The target is an archaeal cysteinyl-tRNA synthetase class Ia DALR domain-containing protein.

Target sequence: MDFSFEAMEEAKSAVARVYNFLAEAERIPAEVNPADPEFPQFLAKEKERFHAELQDDFNTPGGLAVIQEIISEAYRRNDPGAMRQAAQVVRELGRPLGLFQGEGAPTELGKLSEELLDLVVELRTILRKKKNFALADMIREKLGKLGVELRDGPEGTRWVLRT

Starting minibinder: SSIADRLAEAAREYFGEMLRTLEEILLPTIDSLKAEVKRNKERGEDPAEVRFNERLIRAMRRWIRRIRAAA

The two are predicted to dock like this:
Amino acid sequence: MDFSFEAMEEAKSAVARVYNFLAEAERIPAEVNPADPEFPQFLAKEKERFHAELQDDFNTPGGLAVIQEIISEAYRRNDPGAMRQAAQVVRELGRPLGLFQGEGAPTELGKLSEELLDLVVELRTILRKKKNFALADMIREKLGKLGVELRDGPEGTRWVLRT
Amino acid sequence: SSIADRLAEAAREYFGEMLRTLEEILLPTIDSLKAEVKRNKERGEDPAEVRFNERLIRAMRRWIRRIRAAA
């Protein structure tokens, strides 16, 4: 299977965008409801579009575009409940693609990577408290080369995948 | 048609590189914490800090084993 570097980099960027969204949205409790009571119906329509794309000769680019549109609309609404519900749908729609799930090789690696990134960010915080700045800087540098940025905030440091 | 395969392969490559780099972070950190534990024990220093560091070392070793098993 032949890939151009540009096509592979575009695919990696698309994957990173979805995982960044999931990391943010899944911090919101599932009990938080969308402000717009019609948001679930928007999601249902987008799920229908997704399945239609896959039924049309497995049009995966069309399916991924639907996922990106769901994410974009959740952000545009600036509504935690919408983001949380959209995250559930994105996980569901990723299943036929073998993405964003707890099963299958890419999903298993992604899940492990998320867990380990959380650990490493906490580890860097510990190392800085111990004044081991050489190792803390090494962590930031190596993550940066992978496109992982560290963002400081009121509740500590978080990781974000560069798109 | 094969776009799903390309996305799955891209995700595998991306997270595989990430896991390898995370192992490269964990190994020297383990060595540093082991040295700290040894110094603390020789000096009779705070056993709670020793226990915390030993737990952290064990966790990092478990994650390295998971990374290697996923390779």
């Amino acid at each position: 299977m032949d890939f151009s570097f540009e096509a592979m980099e575009e695919a990696k960027s698309a994957v990173a965008r979805v995982y960044n969204f999931l990391a943010e949205a899944e911090r919101i409790p599932a009990e938080v409801n969308p402000a717009d009571p019609e948001f679930p119906q928007f999601l249902a329509k987008e799920k229908e579009r997704f399945h239609a794309e896959l039924q049309d000769d497995f049009n995966t680019p069309g399916g991924l575009a639907v996922i990106q549109e769901i994410i974009s609309e959740a952000y545009r609404r600036n509504d935690p409940g919408a983001m949380r519900q959209a995250a559930q749908v994105v996980r569901e729609l990723g299943r036929p693609l073998g993405l964003f799930q707890g099963e299958g090789a890419p999903t298993e690696l992604g899940k492990l990577s998320e867990e380990l990134l959380d650990l490493v960010v906490e580890l860097r915080t510990i190392l800085r408290k111990k004044k081991n700045f050489a190792l803390a800087d090494m962590i930031r540098e190596k993550l940066g080369k992978l496109g992982v940025e560290l963002r400081d905030g009121p509740e500590g440091t978080r990781w974000v995948l560069r798109t | 048609s094969s776009i799903a395969d390309r996305l799955a392969e891209a995700a595998r490559e991306y997270f595989g590189e990430m896991l390898r780099t995370l192992e490269e972070i964990l190994l020297p950190t383990i060595d540093s914490l082991k040295a700290e534990v040894k110094r603390n024990k020789e000096r009779g220093e705070d056993p709670a800090e020793v226990r915390f560091n030993e737990r952290l070392i064990r966790a990092m070793r478990r994650w390295i084993r998971r990374i290697r098993a996923a390779a």

Every structure and every effect on binding described here comes from computation, not from experiment.

Q: Trp63, on the binder's second helix, rests against the target's Leu112, Glu115, Leu116 and Leu119. Is mutating tryptophan 63 to tyrosine predicted to enhance affinity, reduce it or leave it alone?

A: Enhance it, and this mutant becomes the parent sequence. Tyrosine keeps those contacts and adds a hydrogen bond to Glu115. It probably suits the site because its ring covers the leucines while its hydroxyl reaches the acid beside them.

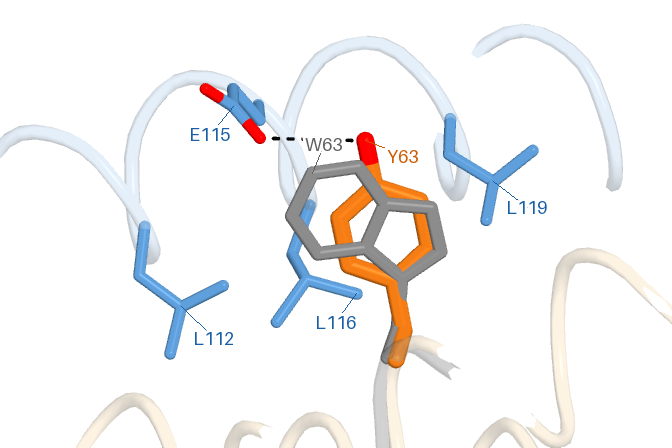
Tryptophan 63 (gray) to tyrosine (orange), with the target's Leu112, Glu115, Leu116 and Leu119 in blue. The close-ups each come from a single predicted structure, whose polar contacts are dashed; the text follows the consensus of the predictions, so the two can differ.

Q: Thr29, on the binder's first helix, touches the target's Leu123 and Leu127. Does threonine 29 to valine make a weaker or stronger partner?

A: Neither, by prediction, so threonine stays. The similarly shaped valine meets the same leucines, suggesting that the hydroxyl matters little here.

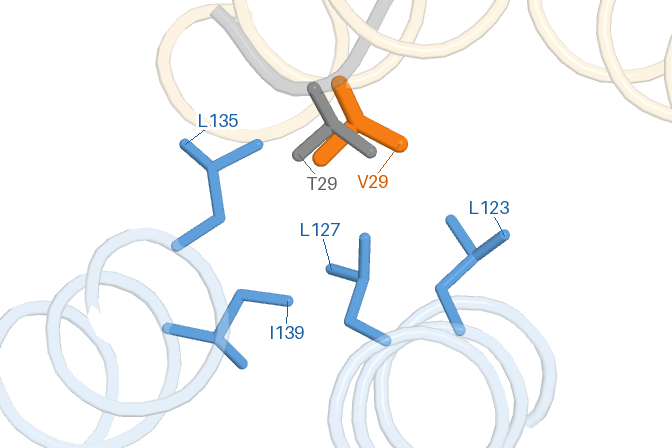
Threonine 29 to valine, with the target's Leu123, Leu127, Leu135 and Ile139.

Q: Leu7, early in the binder's first helix, sits against the target's Ala11, Leu64 and Leu99. Is binding predicted to be better with leucine 7 to tryptophan?

A: No, about the same, and leucine is kept. The larger ring reaches the target's Ala14, Val15 and Phe100 but leaves Ala11. Other contacts along the helix come and go, so gains and losses may cancel.

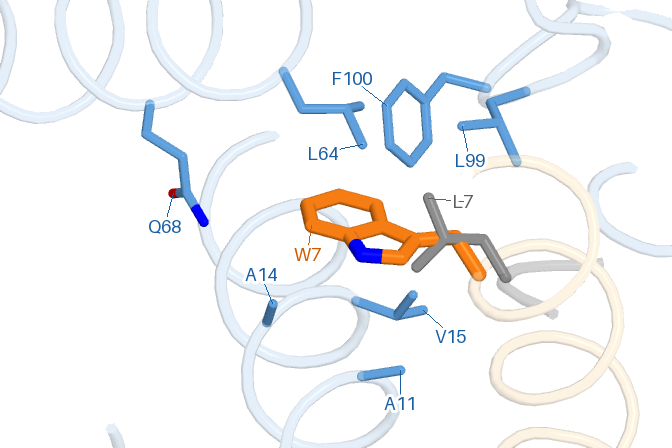
Leucine 7 to tryptophan, with target residues including Ala11, Val15, Leu64, Leu99 and Phe100.

Q: Midway along the first helix, the binder's Leu22 nestles against the target's Leu116, Leu117 and Val120. Does the leucine 22 to isoleucine mutant retain less affinity than the parent sequence?

A: No, it is predicted to retain about the same, and is not adopted. Isoleucine loses Leu117 but still meets Leu116 and Val120, which seems to be enough for this greasy patch.

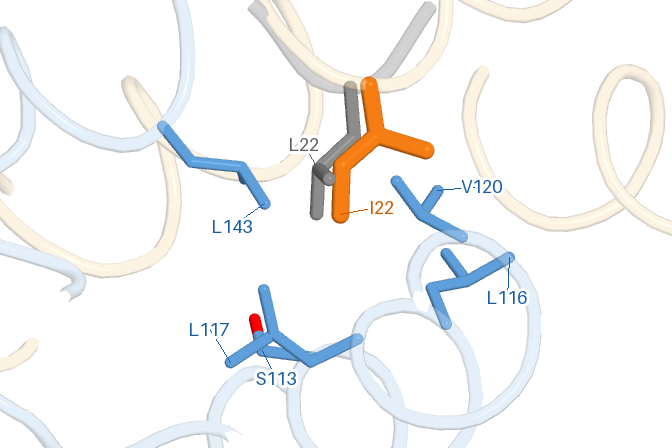
Leucine 22 to isoleucine, with the target's Ser113, Leu116, Leu117, Val120 and Leu143.

Q: On the binder's first helix, Ala8 grazes the target's Leu99 and Glu17 lies against its Leu146. In predicted binding, is alanine 8 to glutamate plus glutamate 17 to asparagine an improvement or a regression?

A: An improvement, and both mutations join the parent sequence. Glu8 only brushes the target's Pro106, as Asn17 does Leu146, while the binder's Met18 gains contact with the target's Ser113. These small shifts do not clearly explain the gain, and neither mutation can be credited alone.

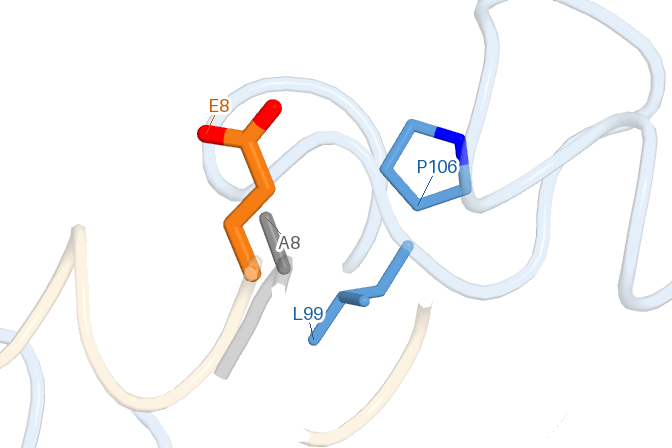
Alanine 8 to glutamate, with the target's Leu99 and Pro106.

Q: The binder's Glu9, in the first helix, makes only glancing contact with the target's Met8. If the glutamate 9 to aspartate mutant were built, would it beat the parent sequence at binding?

A: Probably not; they are predicted to be even, so Glu9 remains. The shorter acid has no lasting contact with the target, but there was apparently little to lose.

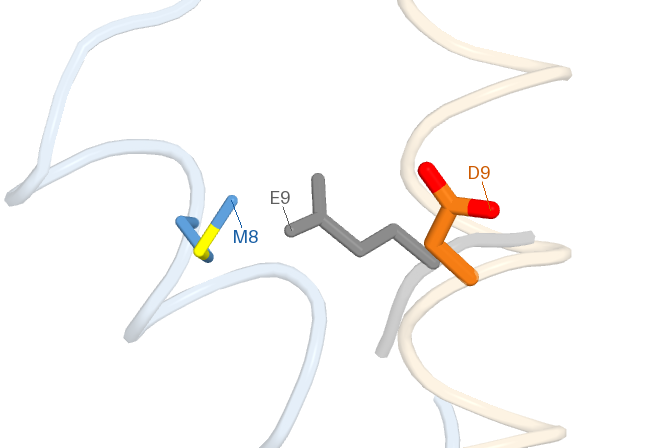
Glutamate 9 to aspartate, with the target's Met8.

Q: Ala4, near the start of the binder's first helix, has no consistent target contact in the parent sequence. Is alanine 4 to serine affinity-enhancing, affinity-reducing or neutral?

A: Neutral, as computed, and alanine stays. Serine finds no steady partner either, which likely explains why its hydroxyl adds nothing.

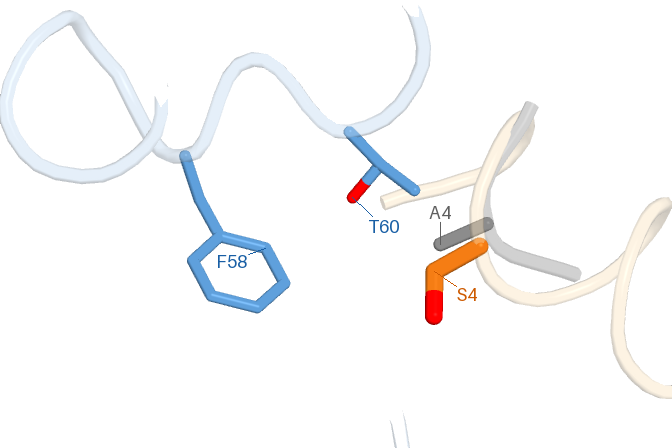
Alanine 4 to serine, with the target's Phe58 and Thr60.

Q: The binder's Tyr63 covers the target's Leu112, Leu116 and Leu119 and hydrogen-bonds to its Glu115. Is the tyrosine 63 to leucine mutant a weaker or stronger partner?

A: Much weaker, the prediction says, so tyrosine is kept. Leucine reaches only Leu116 and Leu119, and the binder's Leu56 also loses the target's Leu123. Being hydrophobic seems insufficient here: both tryptophan and tyrosine span more of the patch with their broad rings.

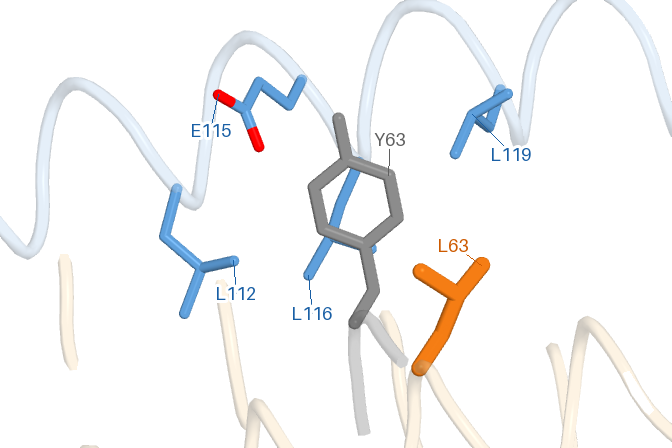
Tyrosine 63 to leucine, with the target's Leu112, Glu115, Leu116 and Leu119.

Q: The binder's Asn17 just skims the target's Leu146. Does the design bind better with asparagine 17 to phenylalanine?

A: No, it is predicted to bind worse, and Asn17 stays. The ring settles against Leu146, and the binder's Tyr14 gains a hydrogen bond to that residue's backbone. These contacts look helpful and do not explain the decline.

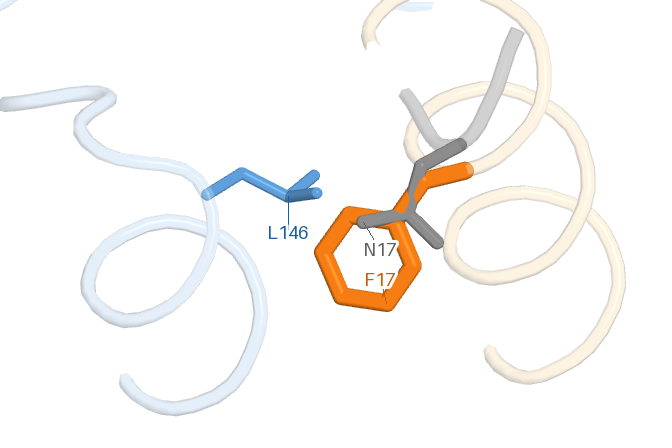
Asparagine 17 to phenylalanine, with the target's Leu146.

Q: Ser1, at the binder's tip, brushes the target's Phe58, while Thr21 in its first helix leans on the target's Lys142 and Leu146. With serine 1 to tyrosine and threonine 21 to aspartate, does the mutant retain less affinity than the parent sequence?

A: Yes, its predicted affinity is lower, and both mutations are dropped. Tyr1 finds no stable contact, and Asp21 keeps Leu146 but loses Lys142 despite their opposite charges. The binder's Met18 and Leu22 also lose the target's Ser113 and Val120, respectively. A charge beside Leu146 may be unwelcome, though the two mutations' effects cannot be separated.

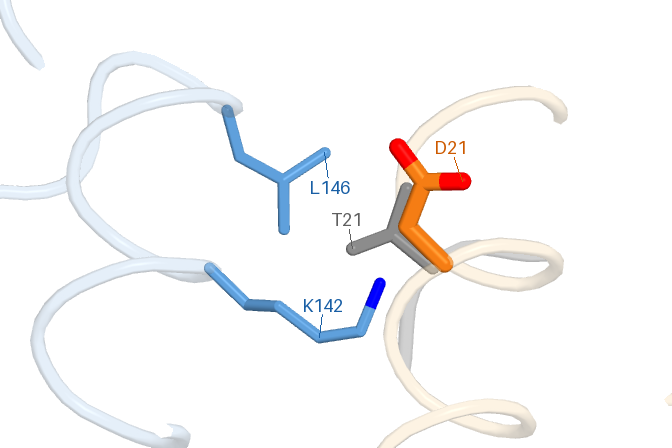
Threonine 21 to aspartate, with the target's Lys142 and Leu146.

Q: Ile25, on the binder's first helix, fits among the target's Val120, Met138, Ile139 and Lys142. For binding, is isoleucine 25 to glutamate an improvement or a regression?

A: A large predicted regression, so isoleucine remains. The mutant cannot be placed reliably on the target. Burying a carboxylate in this mostly nonpolar pocket probably costs more than pairing with Lys142 could repay.

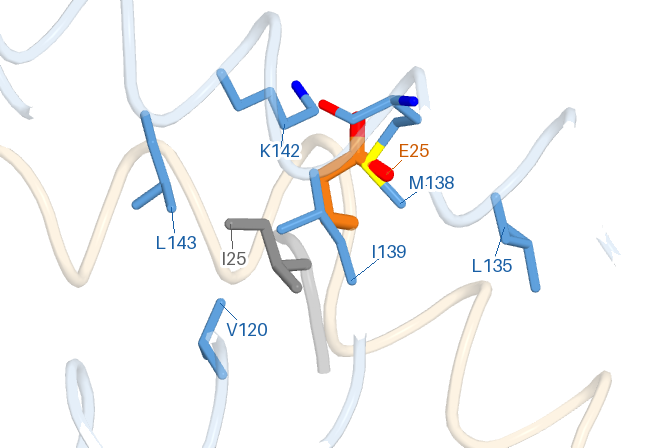
Isoleucine 25 to glutamate, overlaid on the parent's pose, with target residues including Val120, Met138, Ile139 and Lys142.

Q: The binder's Leu22 now contacts the target's Leu116 and Val120. Would a leucine 22 to glutamate mutant outdo the parent sequence at binding?

A: Probably not; it is predicted to fall far short and is set aside. No convincing bound arrangement emerges. Since isoleucine is tolerated here, the site seems to care more about nonpolar character than exact shape.

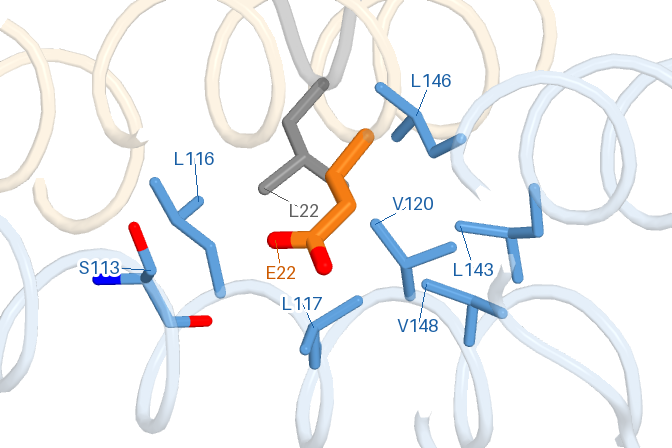
Leucine 22 to glutamate, overlaid on the parent's pose, with target residues including Leu116, Leu117, Val120 and Leu143.

Q: In the binder's first helix, Met18 touches the target's Ser113 and Leu146, and Glu36 forms a salt bridge with the target's Lys130. Do methionine 18 to leucine and glutamate 36 to asparagine together enhance affinity, reduce it or leave it unchanged?

A: They sharply reduce predicted affinity, and neither is kept. The binder's placement becomes uncertain. Neutral asparagine cannot make the salt bridge, and branched leucine may fit less well than flexible methionine; either or both could be responsible.

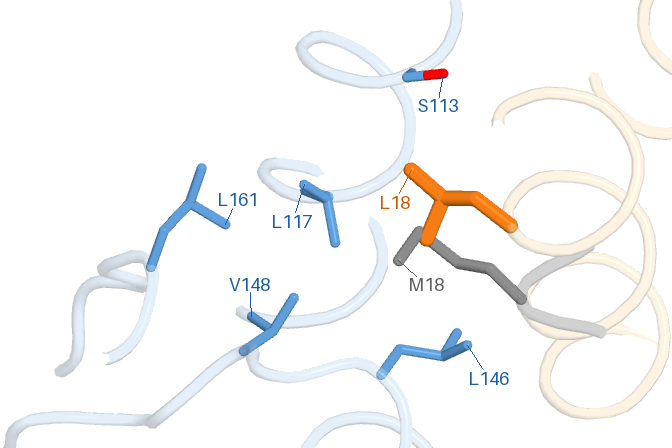
Methionine 18 to leucine, with the target's Ser113, Leu117, Leu146, Val148 and Leu161.

Q: Tyr14, in the binder's first helix, rests on the target's Ala16, while the binder's Tyr63 holds its leucine patch and its hydrogen bond to the target's Glu115. Does tyrosine 14 to alanine plus tyrosine 63 to phenylalanine give a weaker or stronger partner?

A: A far weaker one, as modelled, so both tyrosines stay. Ala14 makes no steady contact, and Phe63 preserves the packing without the hydrogen bond. The cost could come from the missing ring at 14, the missing hydroxyl at 63, or both.

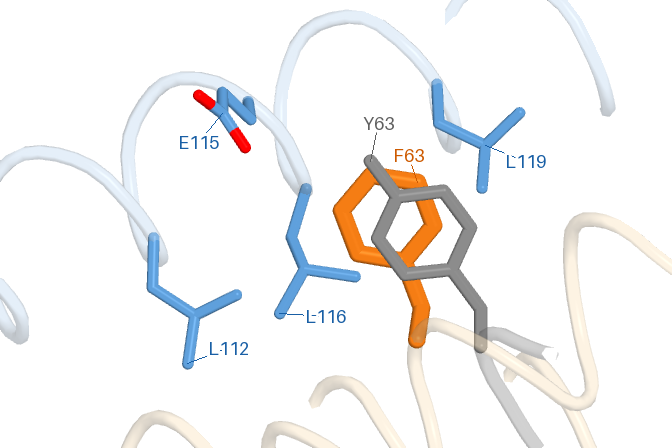
Tyrosine 63 to phenylalanine, with the target's Leu112, Glu115, Leu116 and Leu119.

Q: The binder's Met18 lies against the target's polar Ser113 and nonpolar Leu146. Is binding better with methionine 18 to glutamate?

A: No, it is predicted to be much worse, and the mutation is discarded. Glutamate keeps only Leu146, and the binder's Leu22 slips off the target's Val120. The acid may be partly shielded from water without gaining a polar partner in return.

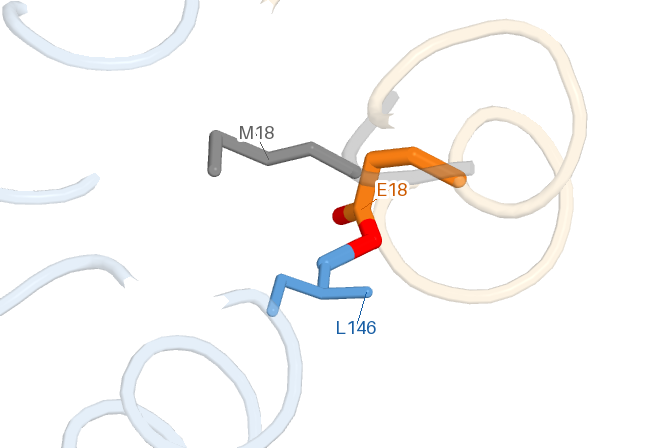
Methionine 18 to glutamate, with the parent overlaid on the mutant's pose beside the target's Leu146.

Q: In the parent sequence, the binder's Leu7 now touches the target's Ala11 and Leu64. Does the leucine 7 to isoleucine mutant retain less affinity?

A: No, its computed affinity is about the same, and leucine stays. Isoleucine meets the target's Val15, Leu64 and Leu99. With tryptophan also tolerated, this surface seems to accept hydrophobic side chains of varied shape.

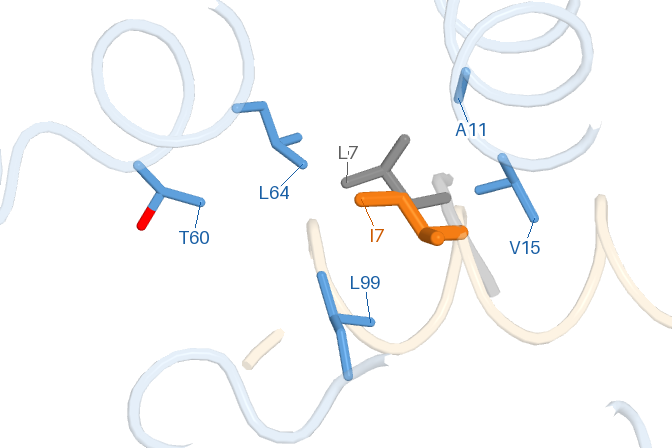
Leucine 7 to isoleucine, with the target's Ala11, Val15, Thr60, Leu64 and Leu99.

Q: The binder's Met18 contacts the target's Ser113 and Leu146 through packing alone. In terms of binding, is methionine 18 to arginine an improvement or a regression?

A: A large predicted improvement, and this mutant becomes the parent sequence. Arginine keeps Leu146 and hydrogen-bonds to the target's Asn20 and Ser113. The binder's Ile3, Arg6 and Ala11 pick up the target's Phe3, Met8 and Pro106, respectively, although its Leu22 loses the target's Val120. Arginine probably suits this mixed site because its long stem can lie on the leucine while its tip donates hydrogen bonds, which the side chains of methionine, leucine and glutamate cannot do.

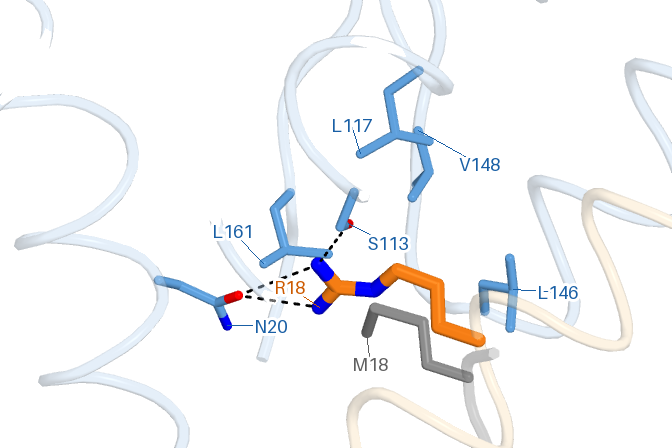
Methionine 18 to arginine, with target residues including Asn20, Ser113, Leu117 and Leu146.

Q: Glu49, on the binder's second helix, forms a salt bridge with the target's Lys130. If built, would the glutamate 49 to tryptophan mutant beat the parent sequence at binding?

A: Probably not; it is expected to fall far short, so glutamate stays. The modelled complex is too uncertain to read contacts from. Replacing the lysine's charged partner with a bulky, neutral ring is a plausible cause.

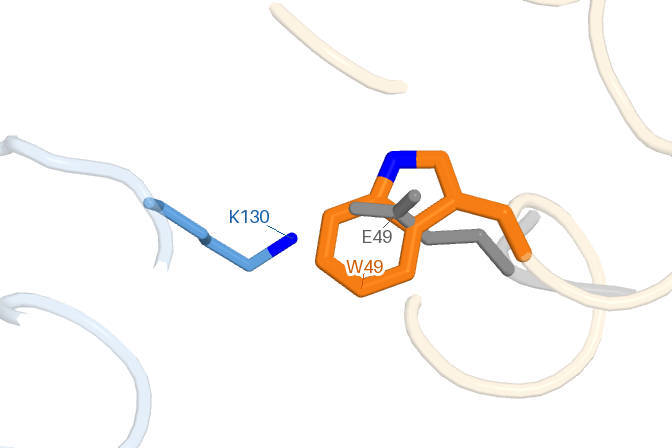
Glutamate 49 to tryptophan, overlaid on the parent's pose, with the target's Lys130.

The best design overall carries alanine 8 to glutamate, glutamate 17 to asparagine, methionine 18 to arginine and tryptophan 63 to tyrosine. It is predicted to bind far better than the starting minibinder, with a confidently modelled interface.

Final sequence: SSIADRLEEAAREYFGNRLRTLEEILLPTIDSLKAEVKRNKERGEDPAEVRFNERLIRAMRRYIRRIRAAA

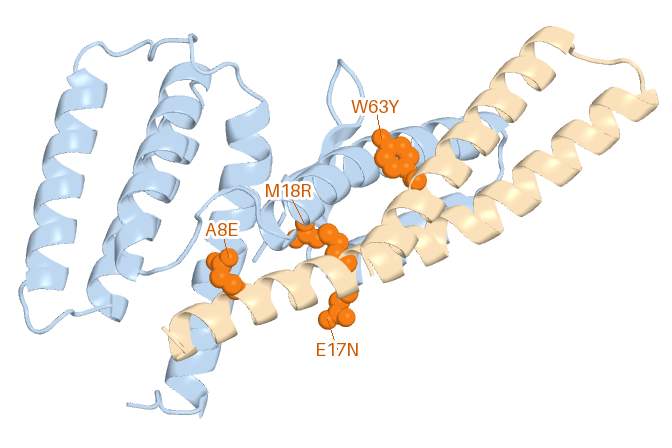
The whole final complex, with the target in pale blue, the binder in pale orange and the side chains that differ from the start as orange spheres.

The predictions favor a binder that covers this target's hydrophobic helical surface and pairs with the polar groups around it. At the center, binder positions 22 and 25 call for nonpolar side chains against the target's Leu116, Leu117, Val120 and Ile139. Arginine does best among the residues tried at binder position 18, linking the target's Asn20, Ser113 and Leu146. Tyrosine does best at 63, where it covers the target's Leu112, Leu116 and Leu119 and bonds to its Glu115. Both add hydrogen bonds while still covering a hydrophobic patch.

Toward the edges, the predictions favor keeping the binder's Glu49 opposite the target's Lys130. The binder's Glu36 and Tyr14 may matter too, though each is changed only alongside another mutation. Its Glu8 and Asn17 are favored as a pair, and in the final model Glu8 hydrogen-bonds to the target's Tyr19 and the backbone of its Phe100. Binder position 7 accepts several hydrophobic shapes, and conservative swaps at 4, 9 and 29 change little.

The changes to avoid in the binder, by these predictions, are glutamate at 18, 22 or 25, leucine in place of the ring at 63, phenylalanine at 17, tryptophan at 49 and possibly aspartate at 21.